# Tuning a minibinder against the yeast SEC7 domain

The starting design was a 66-residue helical minibinder set against the SEC7 domain of SEC7, an ADP-ribosylation factor guanine nucleotide-exchange factor from Saccharomyces cerevisiae. All structures and outcomes here were computed, and none was measured.

Target sequence: LKLRKTALSECIAIFNNKPKKAIPVLIKKGFLKDDSPISIAKWLLETEGLDMAAVGDYLGEGDDKNIAIMHAFVDEFDFTGMSIVDALRSFLQSFRLPGEGQKIDRFMLKFAERFVDQNPGVFSKADTAYVLSYSLIMLNTDLHSSQIKNKMSLQEFLENNEGIDNGRDLPRDFLEGLFNEIANNEI

Starting binder: MTDDEINRLFISLFMEYLKEHLGKPGFLLDALLEVIEEEGGEVDDPEEVFERALEIAEERAEEAEQ

Here is the predicted structure of the unmutated complex.
Amino acid sequence: LKLRKTALSECIAIFNNKPKKAIPVLIKKGFLKDDSPISIAKWLLETEGLDMAAVGDYLGEGDDKNIAIMHAFVDEFDFTGMSIVDALRSFLQSFRLPGEGQKIDRFMLKFAERFVDQNPGVFSKADTAYVLSYSLIMLNTDLHSSQIKNKMSLQEFLENNEGIDNGRDLPRDFLEGLFNEIANNEI
Amino acid sequence: MTDDEINRLFISLFMEYLKEHLGKPGFLLDALLEVIEEEGGEVDDPEEVFERALEIAEERAEEAEQ
């Protein structure tokens, strides 16, 4: 038991420093069954002590294998019956969103697809959820940054979202509700 | 323009781009950060900065499709 805890802690340290090097060691030590996307995704979700920035950078990599792992990771989430703000909050607590635009976009596309698949009828298409998710993240950053004095107004937020639902506007009271939810509770 | 006003303009321009182009905002986000960094983080003409970033992003997106 103590030897196994020490072995896992060593693997976590390797992952936090060089994620790709940890996978073979995790398999060798019996913490992963194999290097399949689902096996790796579940380990990332279930393991305490991982550096959230290292998780985000690893999942965001553009290699086909990493993309498959990220898709499996997102597919483990259950967004059923959640508002899109609650879904984003739940999702973004499991890793740190990387700073590279290419990585951000891969996450946003897959998040939106998963959300719409699990909440049919909320939006006309996954594209609507995708665009709205970007606007919500930007709103959250603007409203809650200590370095921004003149905060985004409701009207500016509404304008940013004009026409995103297959050429039509989402209902004003729906968007106002999302604005107020983020204003009152940072994601 | 203040820093807040510049940031707000970038958000507005980015959202208009996203609505019309859906598939490639990652190149634009990366290019914007690069152009701003080239100018030392100071933005004198935000519309010029955005247009430069857009040109870079579109070029890189075309190269990636080849």

The binder's first helix laid Ile11, Phe14, Met15 and Leu18 along a largely hydrophobic target surface that included Tyr130, Val131, Tyr134 and Met138. Binder Arg8 formed salt bridges with target Asp142 and Glu156, while binder Asp4 and Lys19 hydrogen-bonded to the target's backbone. After a short loop, the second helix met target Gly101, Gln102 and Asp105.

## Variant 1: Alanine in place of Pro25

Pro25, early in the binder's second helix, rested against target Asp105 and Tyr134. The alanine variant's predicted grip was slightly tighter, and it became the current lead. Ala25 kept only the Tyr134 contact, while the backbone of binder Gly23 gained a hydrogen bond to target Tyr130. A smaller residue may have let this corner settle more comfortably.

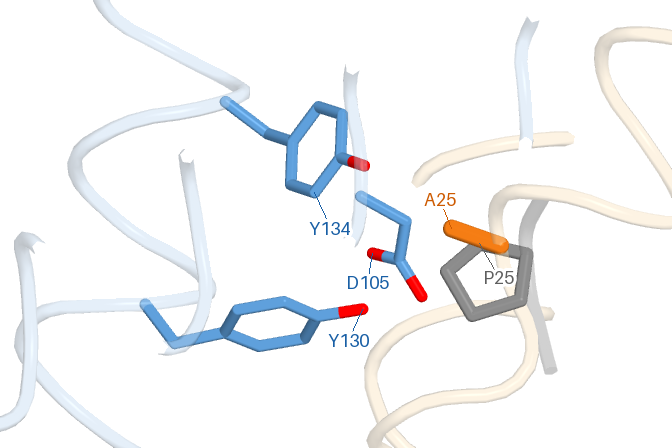
Alanine (orange) in place of Pro25 (gray), with target Asp105, Tyr130 and Tyr134 in blue. These views use one predicted model apiece and draw its polar contacts as dashes; the text counts only contacts that most of the models share.

## Variant 2: Methionine in place of Ala25

In the current lead, Ala25 touched target Tyr134. Methionine worsened predicted binding greatly, so alanine stayed. Met25 still reached Tyr134, but binder Phe14 lost its contact with that ring, suggesting that the long side chain disturbed neighboring packing.

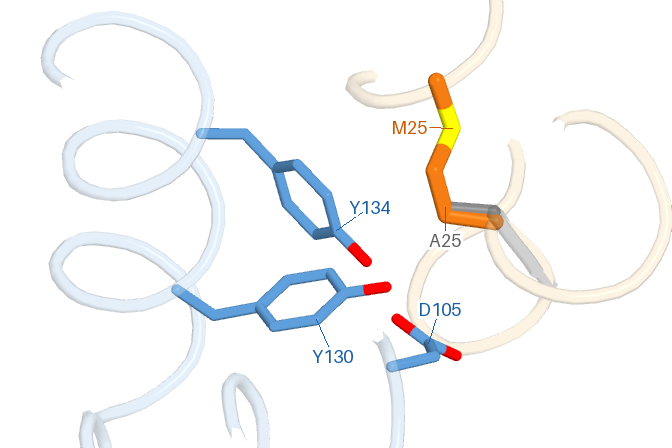
Methionine in place of Ala25, with target Asp105, Tyr130 and Tyr134.

## Variant 3: Phenylalanine in place of Leu18

Leu18, on the binder's first helix, nestled among target Tyr130, Val131 and Tyr134. On this prediction, phenylalanine made binding about the same, and it was not kept. The ring met the same residues, so its extra bulk apparently offered little beyond leucine's hydrophobic cover.

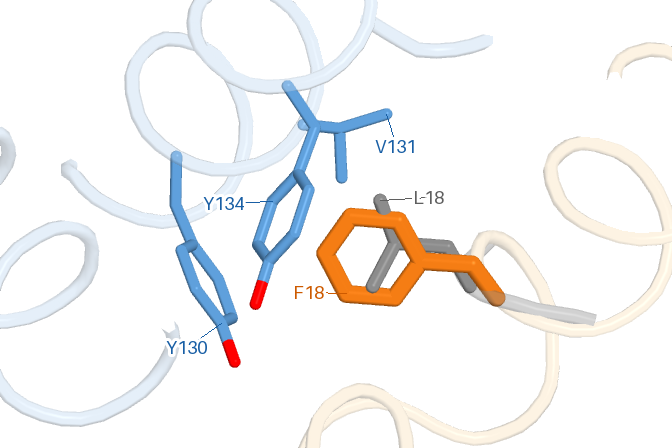
Phenylalanine in place of Leu18, with target Tyr130, Val131 and Tyr134.

## Variant 4: Lysine in place of Gly23

Gly23, in the binder's loop, made a backbone hydrogen bond to target Tyr130. The lysine variant's modelled grip was looser, and glycine remained. Lys23 preserved the bond and also reached target Leu109, so its own contacts did not explain the decline. The loop may favor a backbone shape that glycine adopts most easily.

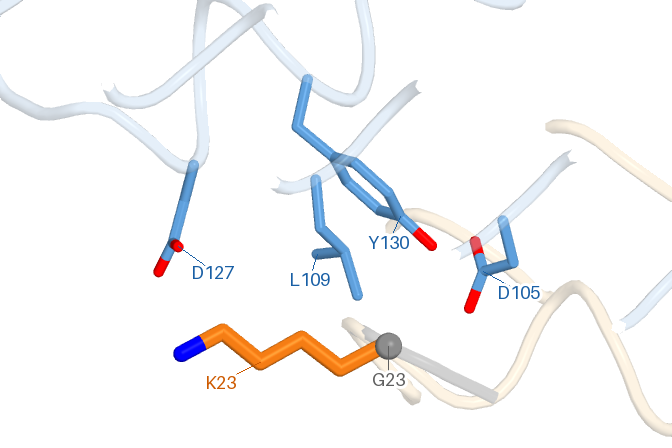
Lysine in place of Gly23, with target Asp105, Leu109, Asp127 and Tyr130.

## Variant 5: Asparagine in place of Met15

Met15 extended from the binder's first helix to target Ser135 and Asn160. Asparagine worsened computed binding and was dropped. It touched Asn160 but lost Ser135, and binder Asp30 came close to the like-charged target Glu100. A short polar amide probably filled this site less well than methionine's flexible, nonpolar chain.

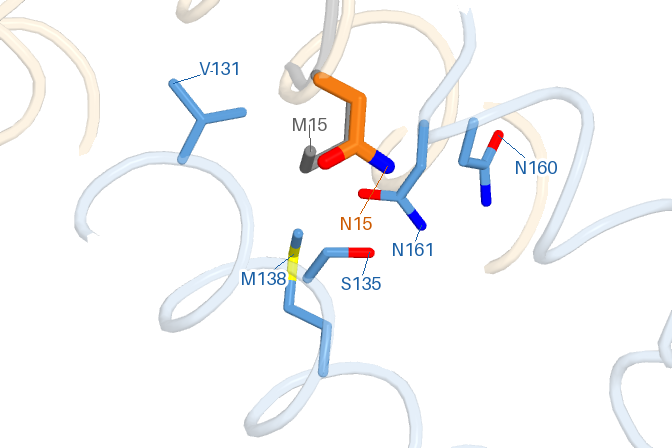
Asparagine in place of Met15, with target Val131, Ser135, Met138, Asn160 and Asn161.

## Variant 6: Proline in place of Leu22

The binder's loop residue Leu22 lay against target Asp127 and Tyr130. Proline was predicted to make binding slightly stronger, and it joined Ala25 in the current lead. Both contacts survived, and new backbone hydrogen bonds linked binder Ala25 to target Tyr130 and binder Gly26 to target Asp105. The altered loop may have seated the second helix a little better.

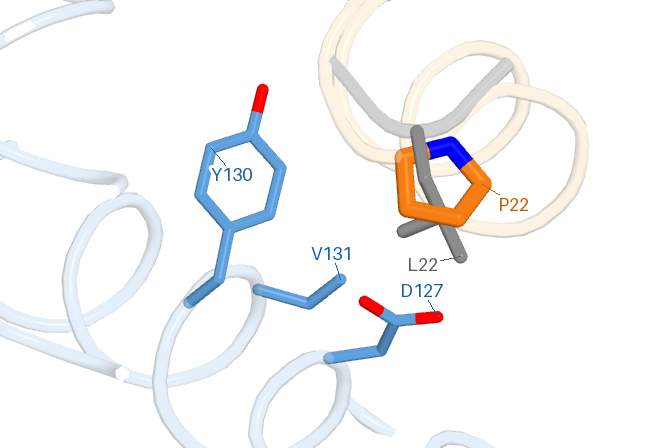
Proline in place of Leu22, with target Asp127, Tyr130 and Val131.

## Variant 7: Threonine in place of Ala25

Binder Ala25 now touched target Tyr134, with backbone hydrogen bonds to target Asp105 and Tyr130. The threonine variant's predicted grip was looser, so alanine was retained. Thr25 hydrogen-bonded to those same residues, but binder Leu29 lost contact with target Tyr134. As with methionine, a larger side chain seemed to unsettle the packing around that ring.

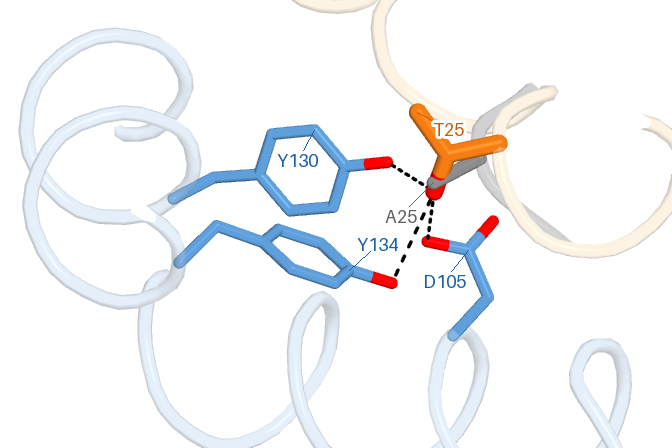
Threonine in place of Ala25, with target Asp105, Tyr130 and Tyr134.

## Variant 8: Glutamine in place of Ser12

Ser12, on the binder's first helix, only grazed target Asn160. Glutamine left predicted binding essentially alone, and the current lead stood. The longer side chain made the same marginal contact, as might be expected at the rim of an interface.

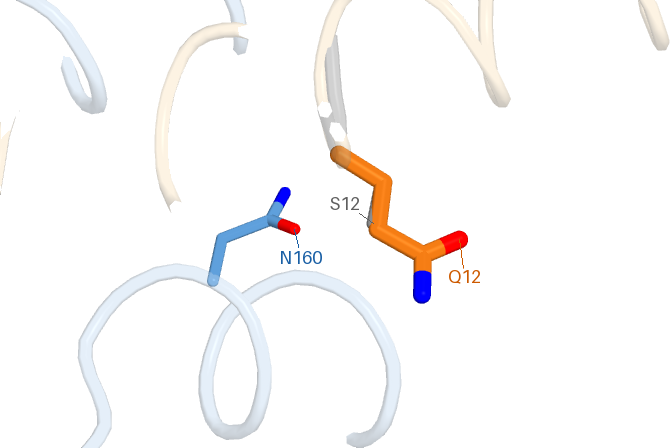
Glutamine in place of Ser12, with target Asn160.

## Variant 9: Alanine in place of Ser12, lysine in place of Glu42, tryptophan in place of Phe50

Binder Ser12 brushed target Asn160, while Glu42 in a binder loop and Phe50 in the third helix had no lasting target contact. On this prediction, the mutations together made little difference to binding, and none was kept. Ala12 remained peripheral and neither Lys42 nor Trp50 engaged the target, which probably explained the neutral result.

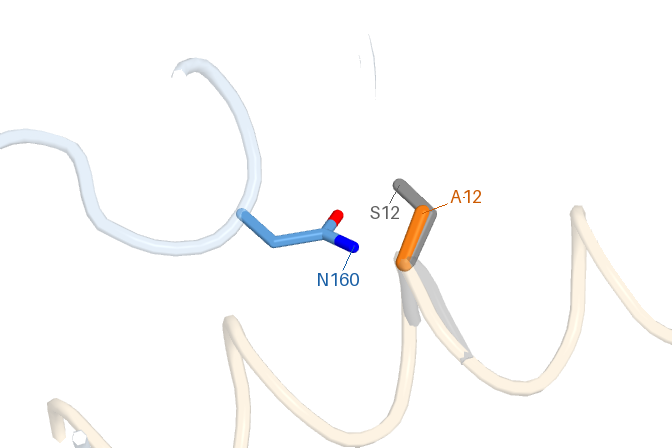
Alanine in place of Ser12, with target Asn160.

## Variant 10: Proline in place of Gly26

The backbone of Gly26, in the binder's second helix, hydrogen-bonded to target Asp105. The proline variant's computed grip was hardly tighter or looser than before, so glycine stayed. Proline, which has no backbone amide hydrogen, lost the bond but leaned on target Gly101, Gln102 and Asp105. Packing may have compensated for lost hydrogen bonding.

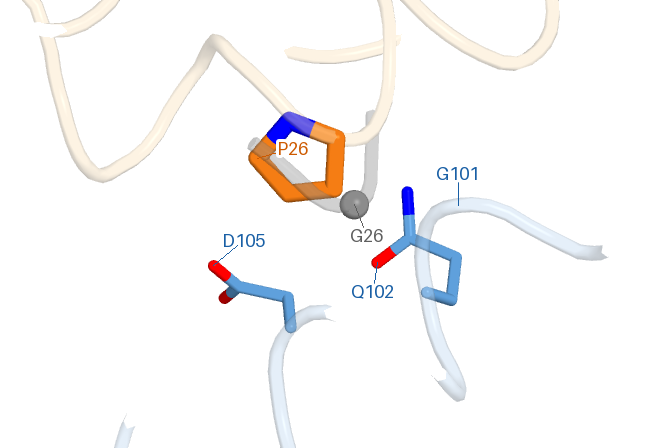
Proline in place of Gly26, with target Gly101, Gln102 and Asp105.

## Variant 11: Glutamate in place of Asp3, arginine in place of Asn7, isoleucine in place of Leu18

On the binder's first helix, Asp3 had no steady partner, Asn7 skimmed target Asp142 and Ile148, and Leu18 met target Tyr130, Val131 and Tyr134. The combination improved predicted binding, and all three mutations entered the current lead.

Arg7 formed a salt bridge with target Asp142 and lay along Ile148, a pairing suited to its charged tip and long stem. Ile18 kept target Val131 and Tyr134 but released Tyr130, binder Met15 also reached Val131, and binder Glu3 stayed unengaged. Arginine was a plausible contributor, but no variant separated the three effects.

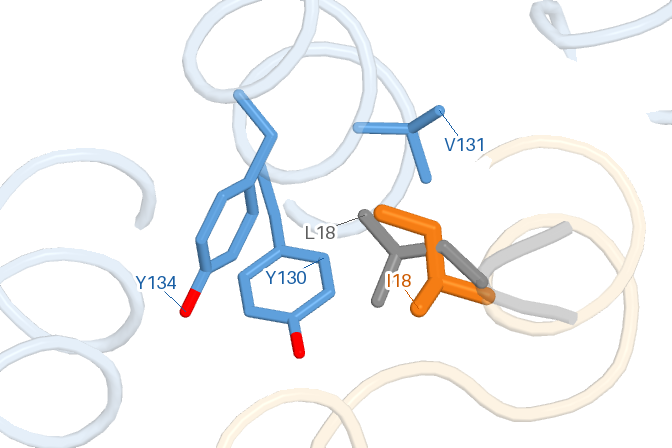
Isoleucine in place of Leu18, with target Tyr130, Val131 and Tyr134.

## Variant 12: Tryptophan in place of Pro22

Binder Pro22 sat against target Asp127 and Tyr130. Tryptophan was predicted to make binding much the same and was not adopted. Its broad ring added target Leu109 and Ala126, but binder Arg7 lost its salt bridge and binder Ala25 its hydrogen bond to Tyr130. The gains and losses may have cancelled.

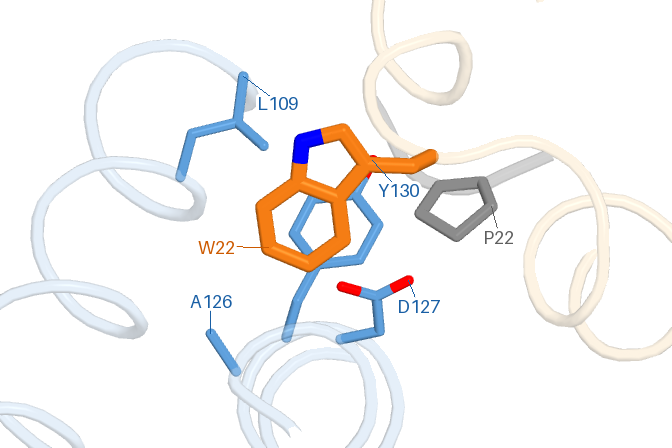
Tryptophan in place of Pro22, with target Leu109, Ala126, Asp127 and Tyr130.

## Variant 13: Glycine in place of Pro22, glutamate in place of Gly26, tyrosine in place of Leu29

In the current lead, Pro22 touched target Asp127 and Tyr130, Gly26 bonded to target Asp105, and Leu29 spanned target Gly101 and Tyr134. This variant's modelled grip was far looser, and it was set aside.

Gly22 scarcely reached target Tyr130, and Glu26 put a negative charge beside target Asp105. Tyr29 traded target Tyr134 for Ile104 and a hydrogen bond to the backbone of target Gly99. Lost packing and charge repulsion could both have contributed.

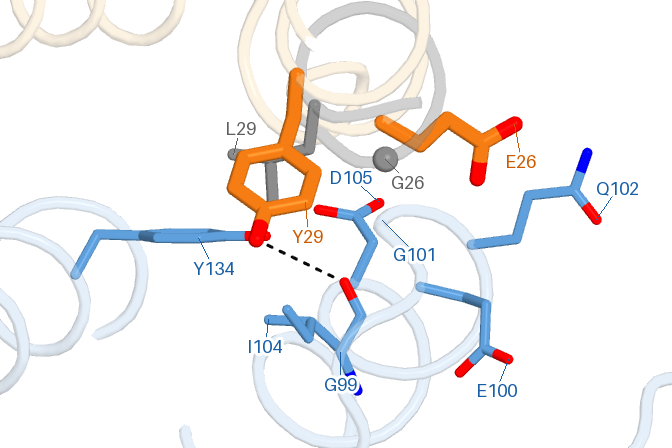
Tyrosine in place of Leu29 and glutamate in place of Gly26, with target Gly99, Gly101, Gln102, Ile104, Asp105 and Tyr134.

## Variant 14: Leucine in place of Ile18, proline in place of Gly23, phenylalanine in place of Leu29

Binder Ile18 contacted target Val131 and Tyr134, binder Gly23 bonded to target Tyr130, and binder Leu29 touched target Gly101 and Tyr134. Together the mutations worsened predicted binding sharply, leaving the current lead unchanged.

Leu18 regained target Tyr130, Pro23 lost the backbone bond, and Phe29 exchanged target Tyr134 for Ile104. Since leucine had served in earlier leads, a constrained loop or the bulky ring seemed likelier causes, though neither was tested alone.

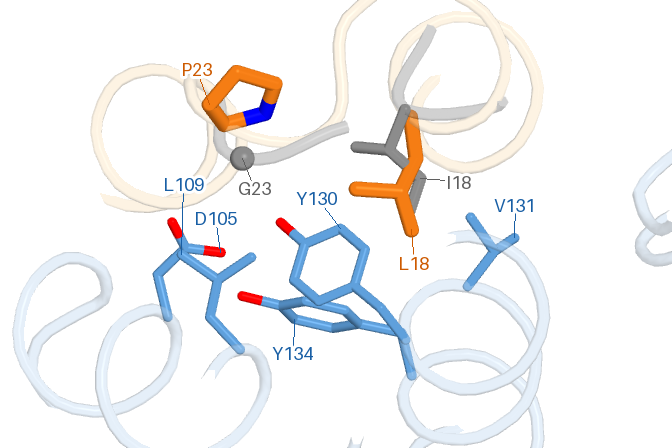
Leucine in place of Ile18 and proline in place of Gly23, with target Asp105, Leu109, Tyr130, Val131 and Tyr134.

## Variant 15: Lysine in place of Asp4, histidine in place of Arg7, serine in place of Lys19

Binder Asp4 hydrogen-bonded to the target backbone at Lys149 and Asn150, as binder Lys19 did at target Glu159, Asn160 and Glu162. Binder Arg7 paired with target Asp142. On this prediction, the mutations made binding weaker, and they were discarded.

All those polar links disappeared, leaving Lys4 against target Asn150, His7 against target Ile148 and Ser19 against target Ile164. The links probably mattered collectively, but their individual worth remained unknown.

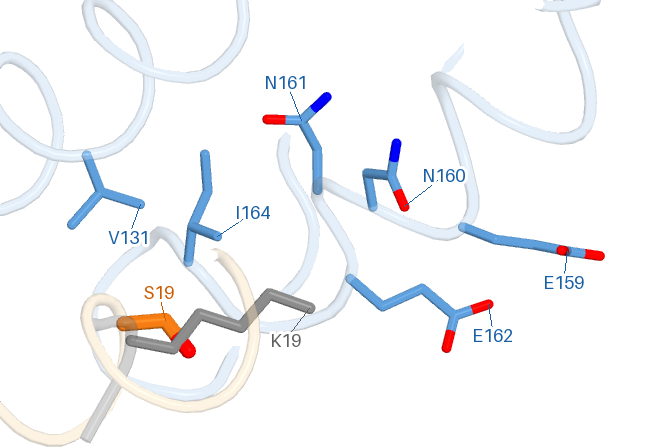
Serine in place of Lys19, with target Val131, Glu159, Asn160, Asn161, Glu162 and Ile164.

## The final design and what the target favors

Variant 11 was the best overall, with predicted binding far better than the start. It carried glutamate in place of Asp3, arginine in place of Asn7, isoleucine in place of Leu18, proline in place of Leu22 and alanine in place of Pro25.

Final binder: MTEDEIRRLFISLFMEYIKEHPGKAGFLLDALLEVIEEEGGEVDDPEEVFERALEIAEERAEEAEQ

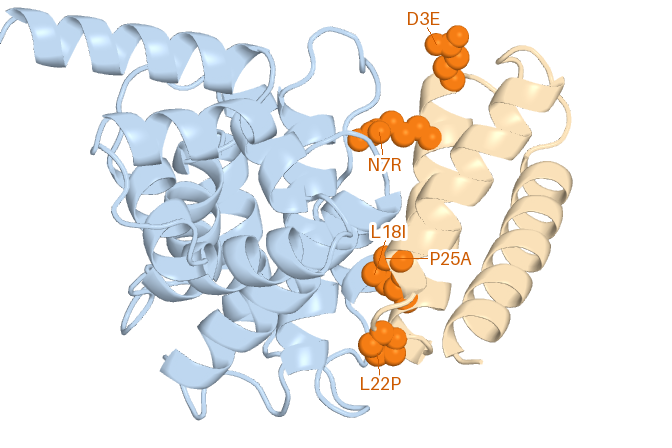
The final complex, with the target pale blue, the binder pale orange and side chains that differ from the start as orange spheres.

The predictions favored a nonpolar face at binder positions 11, 14, 15 and 18, covering target Val131, Tyr134 and Met138. Methionine outdid asparagine at 15, position 18 accepted several hydrophobic shapes, and 11 and 14 were never varied. Around that face, the favored design used Arg7 and Arg8 to meet the target's acidic side chains, and Asp4 and Lys19 to hold its backbone.

In the binder's loop and second helix, the predictions favored proline or tryptophan at 22, glycine at 23 and a small alanine at 25. They argued against larger residues at 23 and 25 and, less certainly because the mutations came in groups, against glycine at 22, an acid at 26 beside target Asp105, or an aromatic ring in place of Leu29.